User: The target is a DUF1801 domain-containing protein from Sneathiella.

Target sequence: MPQYQIENLDIAALYQSYPQNVRHQLLSIRHTIFELSDSSDEIGDIHETLKWGYPSYETKRPKTGTPIRLQWLPKKSQYGVFVHCQTDLIARFRQDHPEQEVDKNRGILFSEKADCPKETIQNFLYQALTYHKSKDNHLSLK

Starting nanobody, numbered sequentially along the chain: QVQLVESGGGLVQAEGSLRLSCLVSGDISSIIFMGWYRQAPGKQREFVARIWTGGSTDYADSVRGRFTISKDNSKKTLYLQMGSLQPEDTAVYYCRLQGLGSYWGQGTQVTVSS

Predicted structure:
């Protein structure tokens, strides 16, 4: 049985519209977002919505992190993982992964042909999903 | 399975120093961060310090400048160098490894006397 089914038909249709490798990679990243929430008391429940035409993943009950957007960029032949540009998440990522292409302070970019490195993305996703906890970071929320 | 074993706790006078160690063993398929947390009697467990896989560090405000987190990957060991210790630092200190799941050690007691 598939875990973490997409309940919103518009979101499901959007992922189905993507090229096969882009869909596979973005759905794999999506799966990791849900797995991290299920496996960590520091991450709130994942709320999947559309935001400006893109799948968006927010934490709630409690809100622990900053929203994550997953995007296909057909004009660039890329896909990416995006966060709010006012966070320091991309700046931190760039220090650790200087070879990885980023979009200013708001996104990590991958060629449509490239696999997203699992450990790299897990690290980034966890930081995003706990962003509002990382400065004071208390375990008592769960 | 992953096992974490803390050591280096003990009794120390105020302004003293201790170095905590956390030995990691088992099948470590992925690591997001490792860190130190502490729990004083009657209080909730609180964050002390963490080191991300990429090497970046975070510290609680109460310990910044006094404690230093580091790791030695060849020895599979996480360290917490604690300096300028105060009675308020008295707690059980726990090592944490975060991957897809969370792993915790058994804790080591640190007692700072005035």
């Amino acid at each position: 049985m598939p875990q973490y089914q997409i309940e919103n038909l518009d979101i499901a249709a959007l992922y189905q519209s993507y090229p096969q490798n882009v869909r596979h990679q973005l759905l794999s990243i999506r799966h990791t977002i849900f797995e991290l929430s299920d496996s960590s008391d520091e991450i709130g429940d994942i709320h999947e919505t559309l935001k400006w035409g893109y799948p968006s993943y927010e934490t709630k009950r409690p809100k622990t992190g900053t929203p994550i957007r997953l995007q296909w960029l057909p004009k660039k032949s890329q896909y990416g993982v995006f966060v709010h540009c006012q966070t320091d998440l991309i700046a931190r990522f760039r220090q650790d992964h200087p070879e990885q292409e980023v979009d200013k302070n708001r996104g990590i970019l991958f060629s449509e042909k490239a696999d997203c490195p699992k450990e790299t993305i897990q690290n980034f996703l966890y930081q995003a999903l706990t962003y509002h906890k990382s400065k004071d970071n208390h375990l008592s929320l769960k | 399975q992953v096992q974490l074993v803390e050591s280096g706790g003990g009794l120390v006078q105020a302004e003293g120093s201790l170095r905590l160690s956390c030995l990691v063993s088992g099948d470590i398929s992925s690591i997001i961060f490792m860190g130190w947390y502490r729990q004083a009697p009657g209080k909730q467990r609180e964050f002390v310090a963490r080191i991300w896989t990429g090497g970046s560090t975070d510290y609680a405000d109460s310990v910044r400048g006094r404690f230093t987190i580091s790791k030695d990957n060849s020895k599979k060991t996480l360290y917490l160098q604690m300096g300028s210790l105060q009675p308020e630092d008295t707690a059980v200190y726990y090592c944490r490894l975060q991957g897809l799941g969370s792993y915790w050690g058994q804790g080591t007691q640190v007692t700072v006397s005035s």

All structures and binding effects discussed here are computed, not measured.

What do F33G in the nanobody's CDR1 and G101E in its CDR3 do?

Reply: The variant ranks worse than its parent, the starting design. It loses an aromatic ring and swaps a flexible glycine for an acid. Neither design has a reliable modelled placement on the target, so contacts cannot explain the difference.

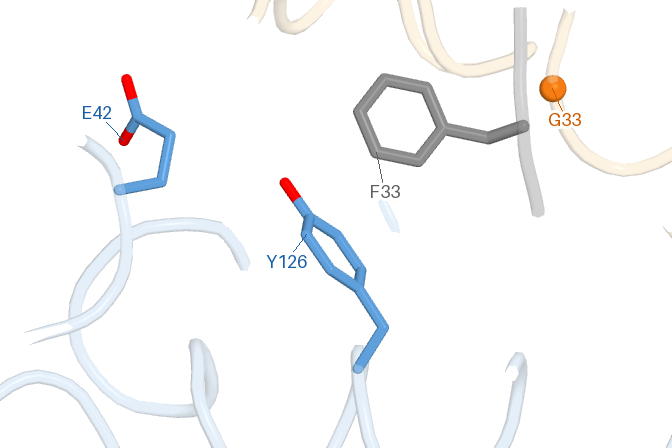
F33G near target Glu42 and Tyr126, with the old side chain gray, the new one orange and target residues blue. In every panel, a dashed line is a polar contact in that particular model; some don't hold up in repeat predictions, and the text doesn't count them.

User: What about I32Y in CDR1 with W52Q in CDR2?

Reply: This pair is predicted to impair binding. Position 32 gains an aromatic ring, while 52 trades one for a polar amide. With docking uncertain, neither can be tied to a contact.

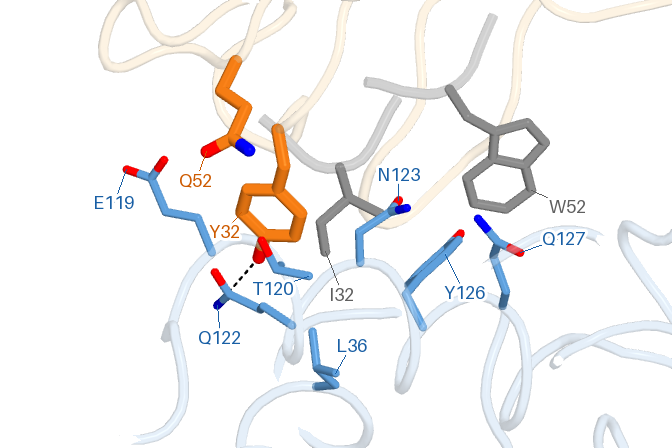
I32Y and W52Q near target Gln122, Asn123, Tyr126 and Gln127.

User: And R50Y in CDR2 with L100D in CDR3?

Reply: The variant is expected to be a weaker binder. Removing arginine and replacing a hydrophobic leucine with aspartate makes the loops more negative, but there is no dependable interface to interpret.

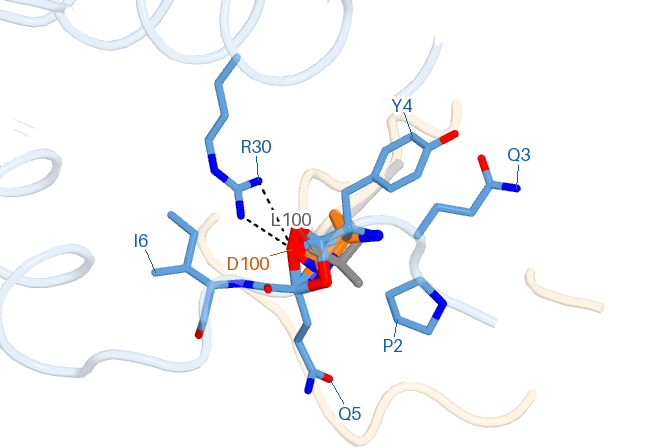
L100D near target Tyr4, Gln5 and Arg30, with the parent overlaid on the variant's pose.

User: How does R50P fare with S102G in CDR3?

Reply: It ranks worse. Proline restricts the backbone and removes its hydrogen-bond donor, whereas glycine loosens it. Whether either matters is unclear, since the binding position stays unresolved.

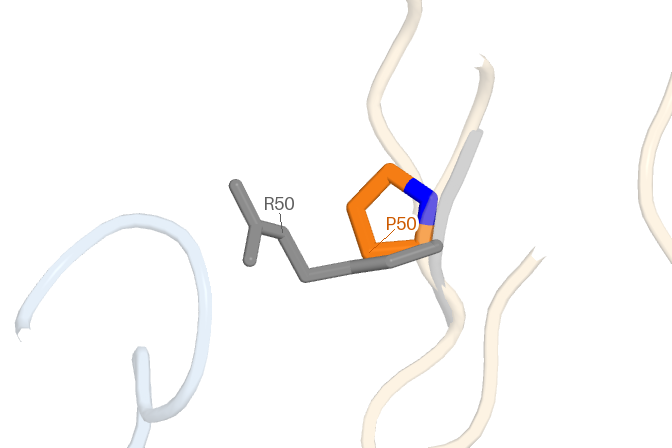
R50P, with the parent overlaid on the variant's pose and no target residue close enough to draw.

User: What if I32Y and R50Y are combined?

Reply: Binding is predicted to be worse. Tyrosines can both pack and hydrogen-bond, but placing them in CDR1 and CDR2 yields no convincing complex here.

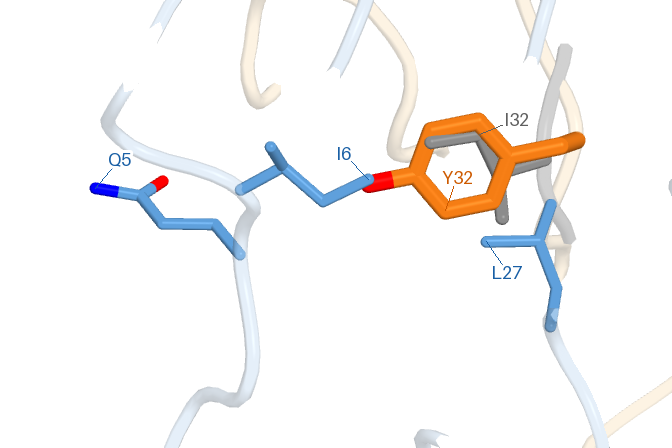
I32Y near target Gln5, Ile6 and Leu27, with the parent overlaid on the variant's pose.

User: And I32V with R50L at those same positions?

Reply: These are also predicted to impair binding. Valine trims isoleucine by one carbon, and leucine replaces a positive charge with a hydrophobic group. Their partners on the target remain uncertain.

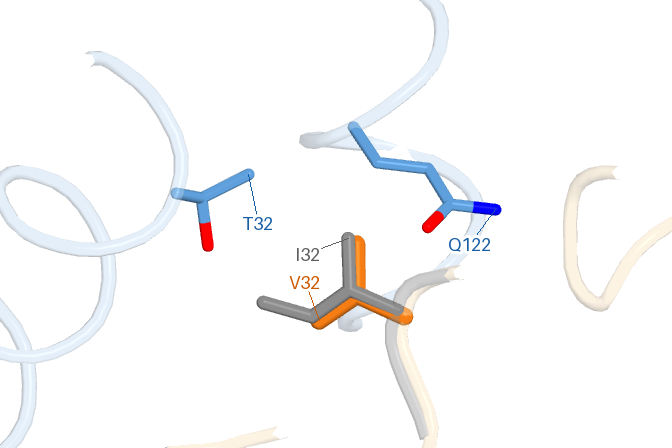
I32V near target Thr32 and Gln122, with the parent overlaid on the variant's pose.

User: What happens with Q98H and S102L, both in CDR3?

Reply: The variant ranks below the parent. An amide becomes an imidazole ring and a small hydroxyl side chain becomes larger and nonpolar. No trustworthy contacts emerge, and the two effects cannot be separated.

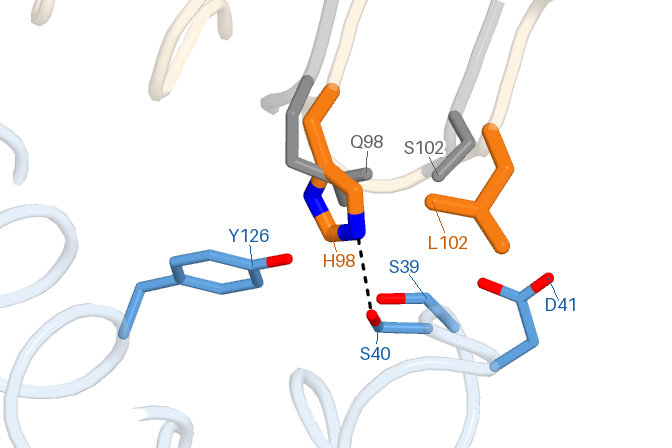
Q98H and S102L near target Ser39, Ser40, Asp41 and Tyr126.

User: How about S30I in CDR1 with R50M?

Reply: A weaker binder is expected. Both mutations add hydrophobic character, with methionine keeping much of arginine's length but none of its charge. The nanobody still finds no definite site.

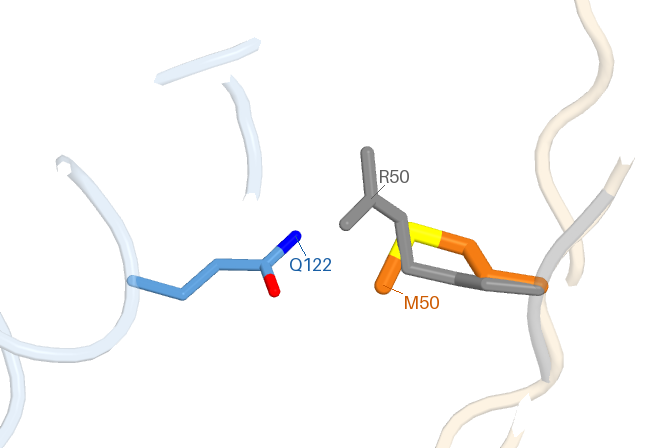
S30I and R50M are the mutations, with R50M shown near target Gln122 and the parent overlaid on the variant's pose.

User: What does R50Y do alongside D58T in CDR2?

Reply: The variant is predicted to bind worse, with its placement still doubtful. It removes a positive and a negative charge together. Every variant lacking the binder's Arg50 has ranked worse, though each carries a second mutation.

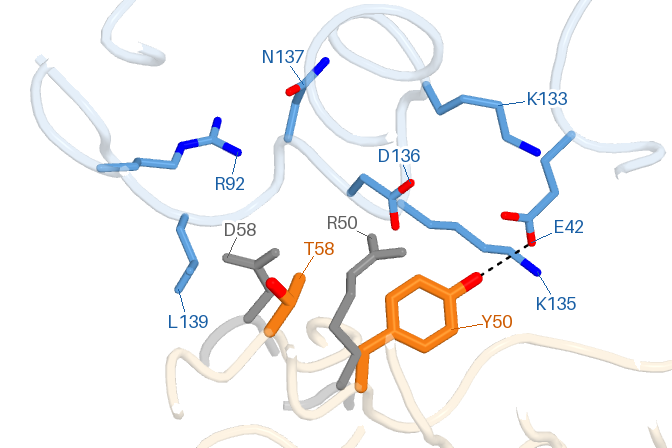
D58T and R50Y near target Glu42, Arg92 and Asn137.

User: And the neighbouring CDR3 mutations L100G and G101A?

Reply: They rank worse. Leucine's bulk disappears and the flexible glycine effectively shifts one place along the loop. The modelled complex is too uncertain to supply a reason.

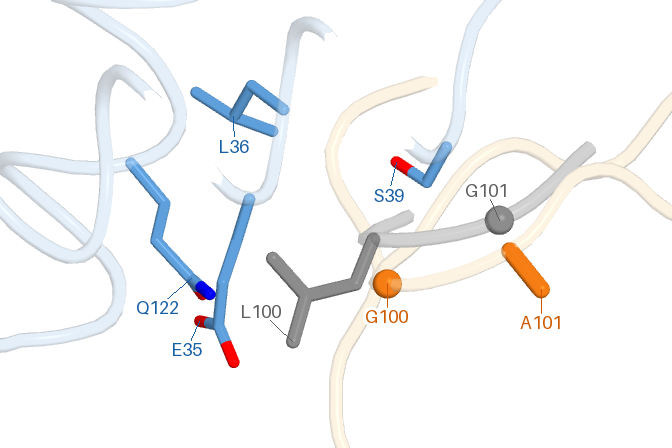
L100G and G101A near target Glu35, Leu36, Ser39 and Gln122.

User: What about W52T with L100T?

Reply: This is predicted to impair binding. Two large hydrophobic side chains give way to small polar ones. That may cost packing surface, although no reliable contacts confirm it.

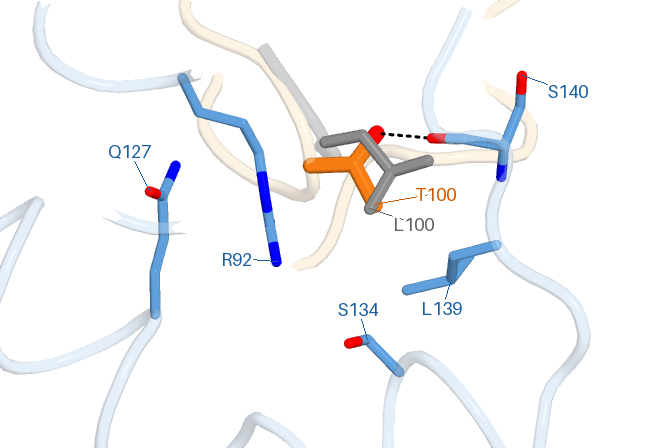
L100T near target Arg92, Gln127 and Ser134, with the parent overlaid on the variant's pose.

User: How do F33D and T53Y compare with the parent?

Reply: The variant is expected to be a weaker binder. CDR1 exchanges a ring for an acid while CDR2 gains a ring. Docking remains unsettled, and the starting design stays the parent.

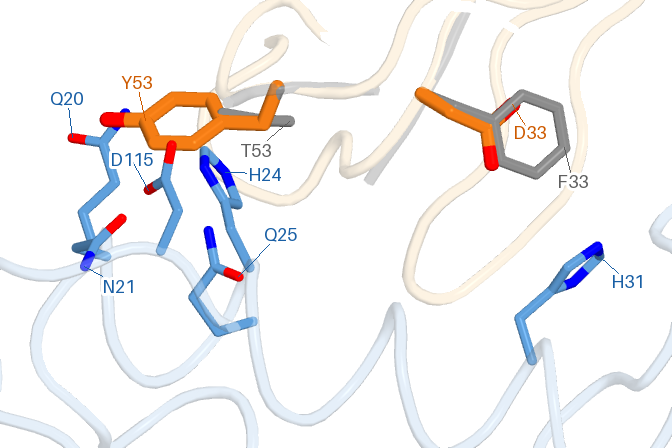
T53Y and F33D near target Gln20, His24 and Asp115, with the parent overlaid on the variant's pose.

User: What do S30G and D58E do?

Reply: The variant is predicted to bind far better and becomes the parent. Where the starting design has no defined placement, the backbone of the binder's Gly30 now hydrogen-bonds to target Glu119 and Gln122. In CDR2, Glu58 only grazes target Arg92 and Ser134.

Glycine may let CDR1 bend so that its backbone meets the target, and glutamate carries aspartate's charge one carbon farther out. These modest contacts do not fully explain so large a gain, and neither mutation can be credited alone.

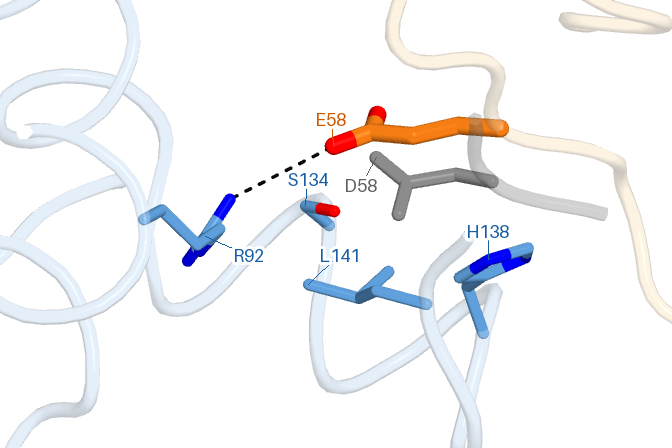
D58E near target Arg92, Ser134, His138 and Leu141.

User: From there, what about Y59W in CDR2 with S102L?

Reply: It ranks far better than its parent, and both mutations are carried forward. The binder's Tyr59 has no consistent contact, whereas Trp59 lies against target His138 and Ser140 and makes a backbone-to-backbone hydrogen bond with His138. In CDR3, Ser102 only brushes target Ser39, while Leu102 rests against it.

Elsewhere, the binder's Thr57 gains a backbone pairing with target Ser140, Asp61 hydrogen-bonds to His138, and Phe47 contacts Asn137. The binder gives up Gly30's bond to target Glu119 and Leu100's contact with Gln122.

Target residues 138 to 140 form a strand, so the broader indole ring may help seat CDR2 alongside it. The credit stays with the pair, however. S102L ranks worse with Q98H on the starting design, so leucine there is no guarantee.

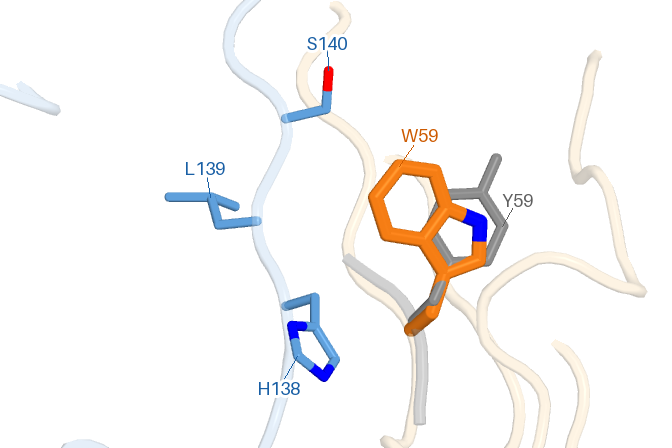
Y59W near target His138, Leu139 and Ser140.

User: What happens with S56G in CDR2 and R96Y in CDR3?

Reply: The variant is expected to be a far weaker binder, and its placement becomes unreliable. In the parent, the binder's Arg96 forms salt bridges with target Asp41 and Glu42 and hydrogen bonds with Ser40 and Tyr126. Ser56 touches target Leu141 and hydrogen-bonds to the backbone of Lys142.

Neutral tyrosine cannot balance that acidic loop, and glycine lacks serine's hydroxyl. Either loss could contribute.

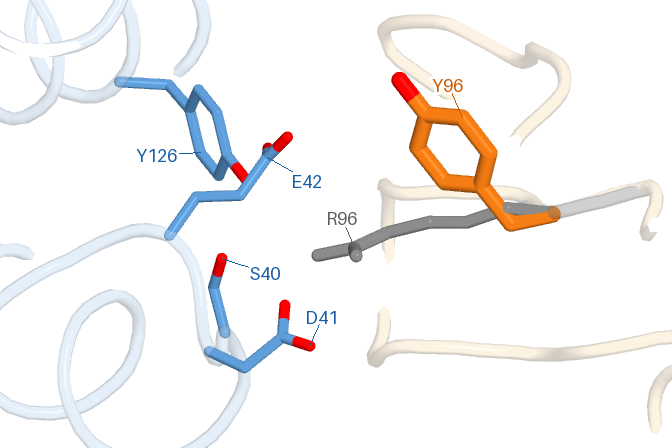
R96Y near target Ser40, Asp41, Glu42 and Tyr126, with the variant overlaid on the parent's pose.

User: And E58D with R96N?

Reply: This ranks far worse, again with no dependable docking, so the parent is kept. The binder's Glu58 lies against target Asn137 and hydrogen-bonds to it in the parent, and the shorter aspartate may not reach. Asparagine has neither the length nor the charge of Arg96.

Both variants that replace Arg96 show a large predicted loss, which suggests its salt bridges matter, though it is never mutated alone.

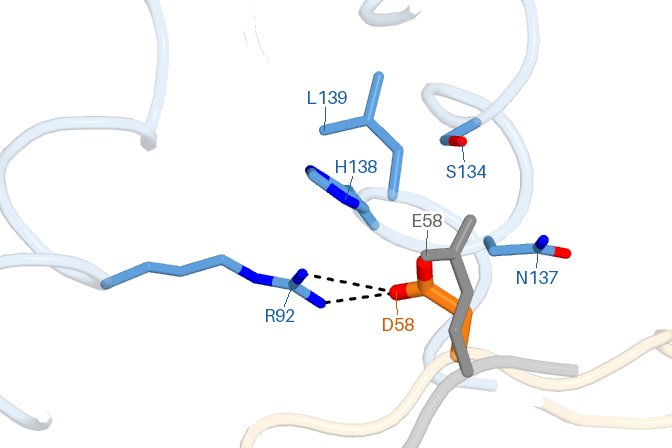
E58D near target Arg92, Ser134, Asn137 and His138.

User: Which design is best overall, and what does this target want from a binder?

Reply: The design carrying S30G, D58E, Y59W and S102L ranks best. It is predicted to bind far better than the start, with a confidently modelled interface.

Final sequence: QVQLVESGGGLVQAEGSLRLSCLVSGDISGIIFMGWYRQAPGKQREFVARIWTGGSTEWADSVRGRFTISKDNSKKTLYLQMGSLQPEDTAVYYCRLQGLGLYWGQGTQVTVSS

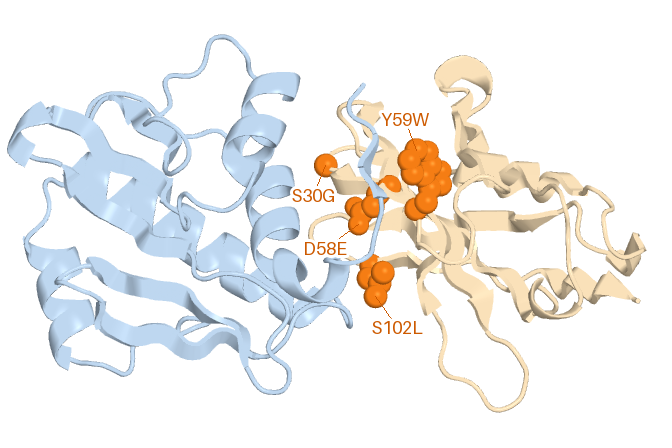
The whole final complex, with the target pale blue, the binder pale orange and the mutated side chains as orange spheres.

The predictions favor long, positive side chains facing the target's acidic loop. The binder's Arg96 pairs with Asp41 and Glu42, while its Arg50 and framework Tyr37 also engage Glu42.

They favor aromatic and hydrophobic residues against the target's helices. The binder's Ile32, Phe33 and Trp52 gather around target Tyr126, Leu100 meets Leu36 and Lys118, and Leu102 meets Ser39. Polar links accompany this packing, from the binder's Gln98 to Ser39 and from Gly30's backbone to Gln122.

Along the target's C-terminal stretch, they favor backbone pairing through binder positions 57 and 59, with a broad ring at 59, glutamate's reach at 58 and a small hydroxyl at 56. Framework Phe47, Asp61 and Arg64 add contacts with target Asn137 or His138.

The changes to avoid appear to be neutralizing Arg96 or Arg50 and stripping bulk from Phe33, Trp52 or Leu100. Every mutation comes in a pair, and the evidence beyond Arg96 comes from uncertain complexes, so these preferences remain inferences.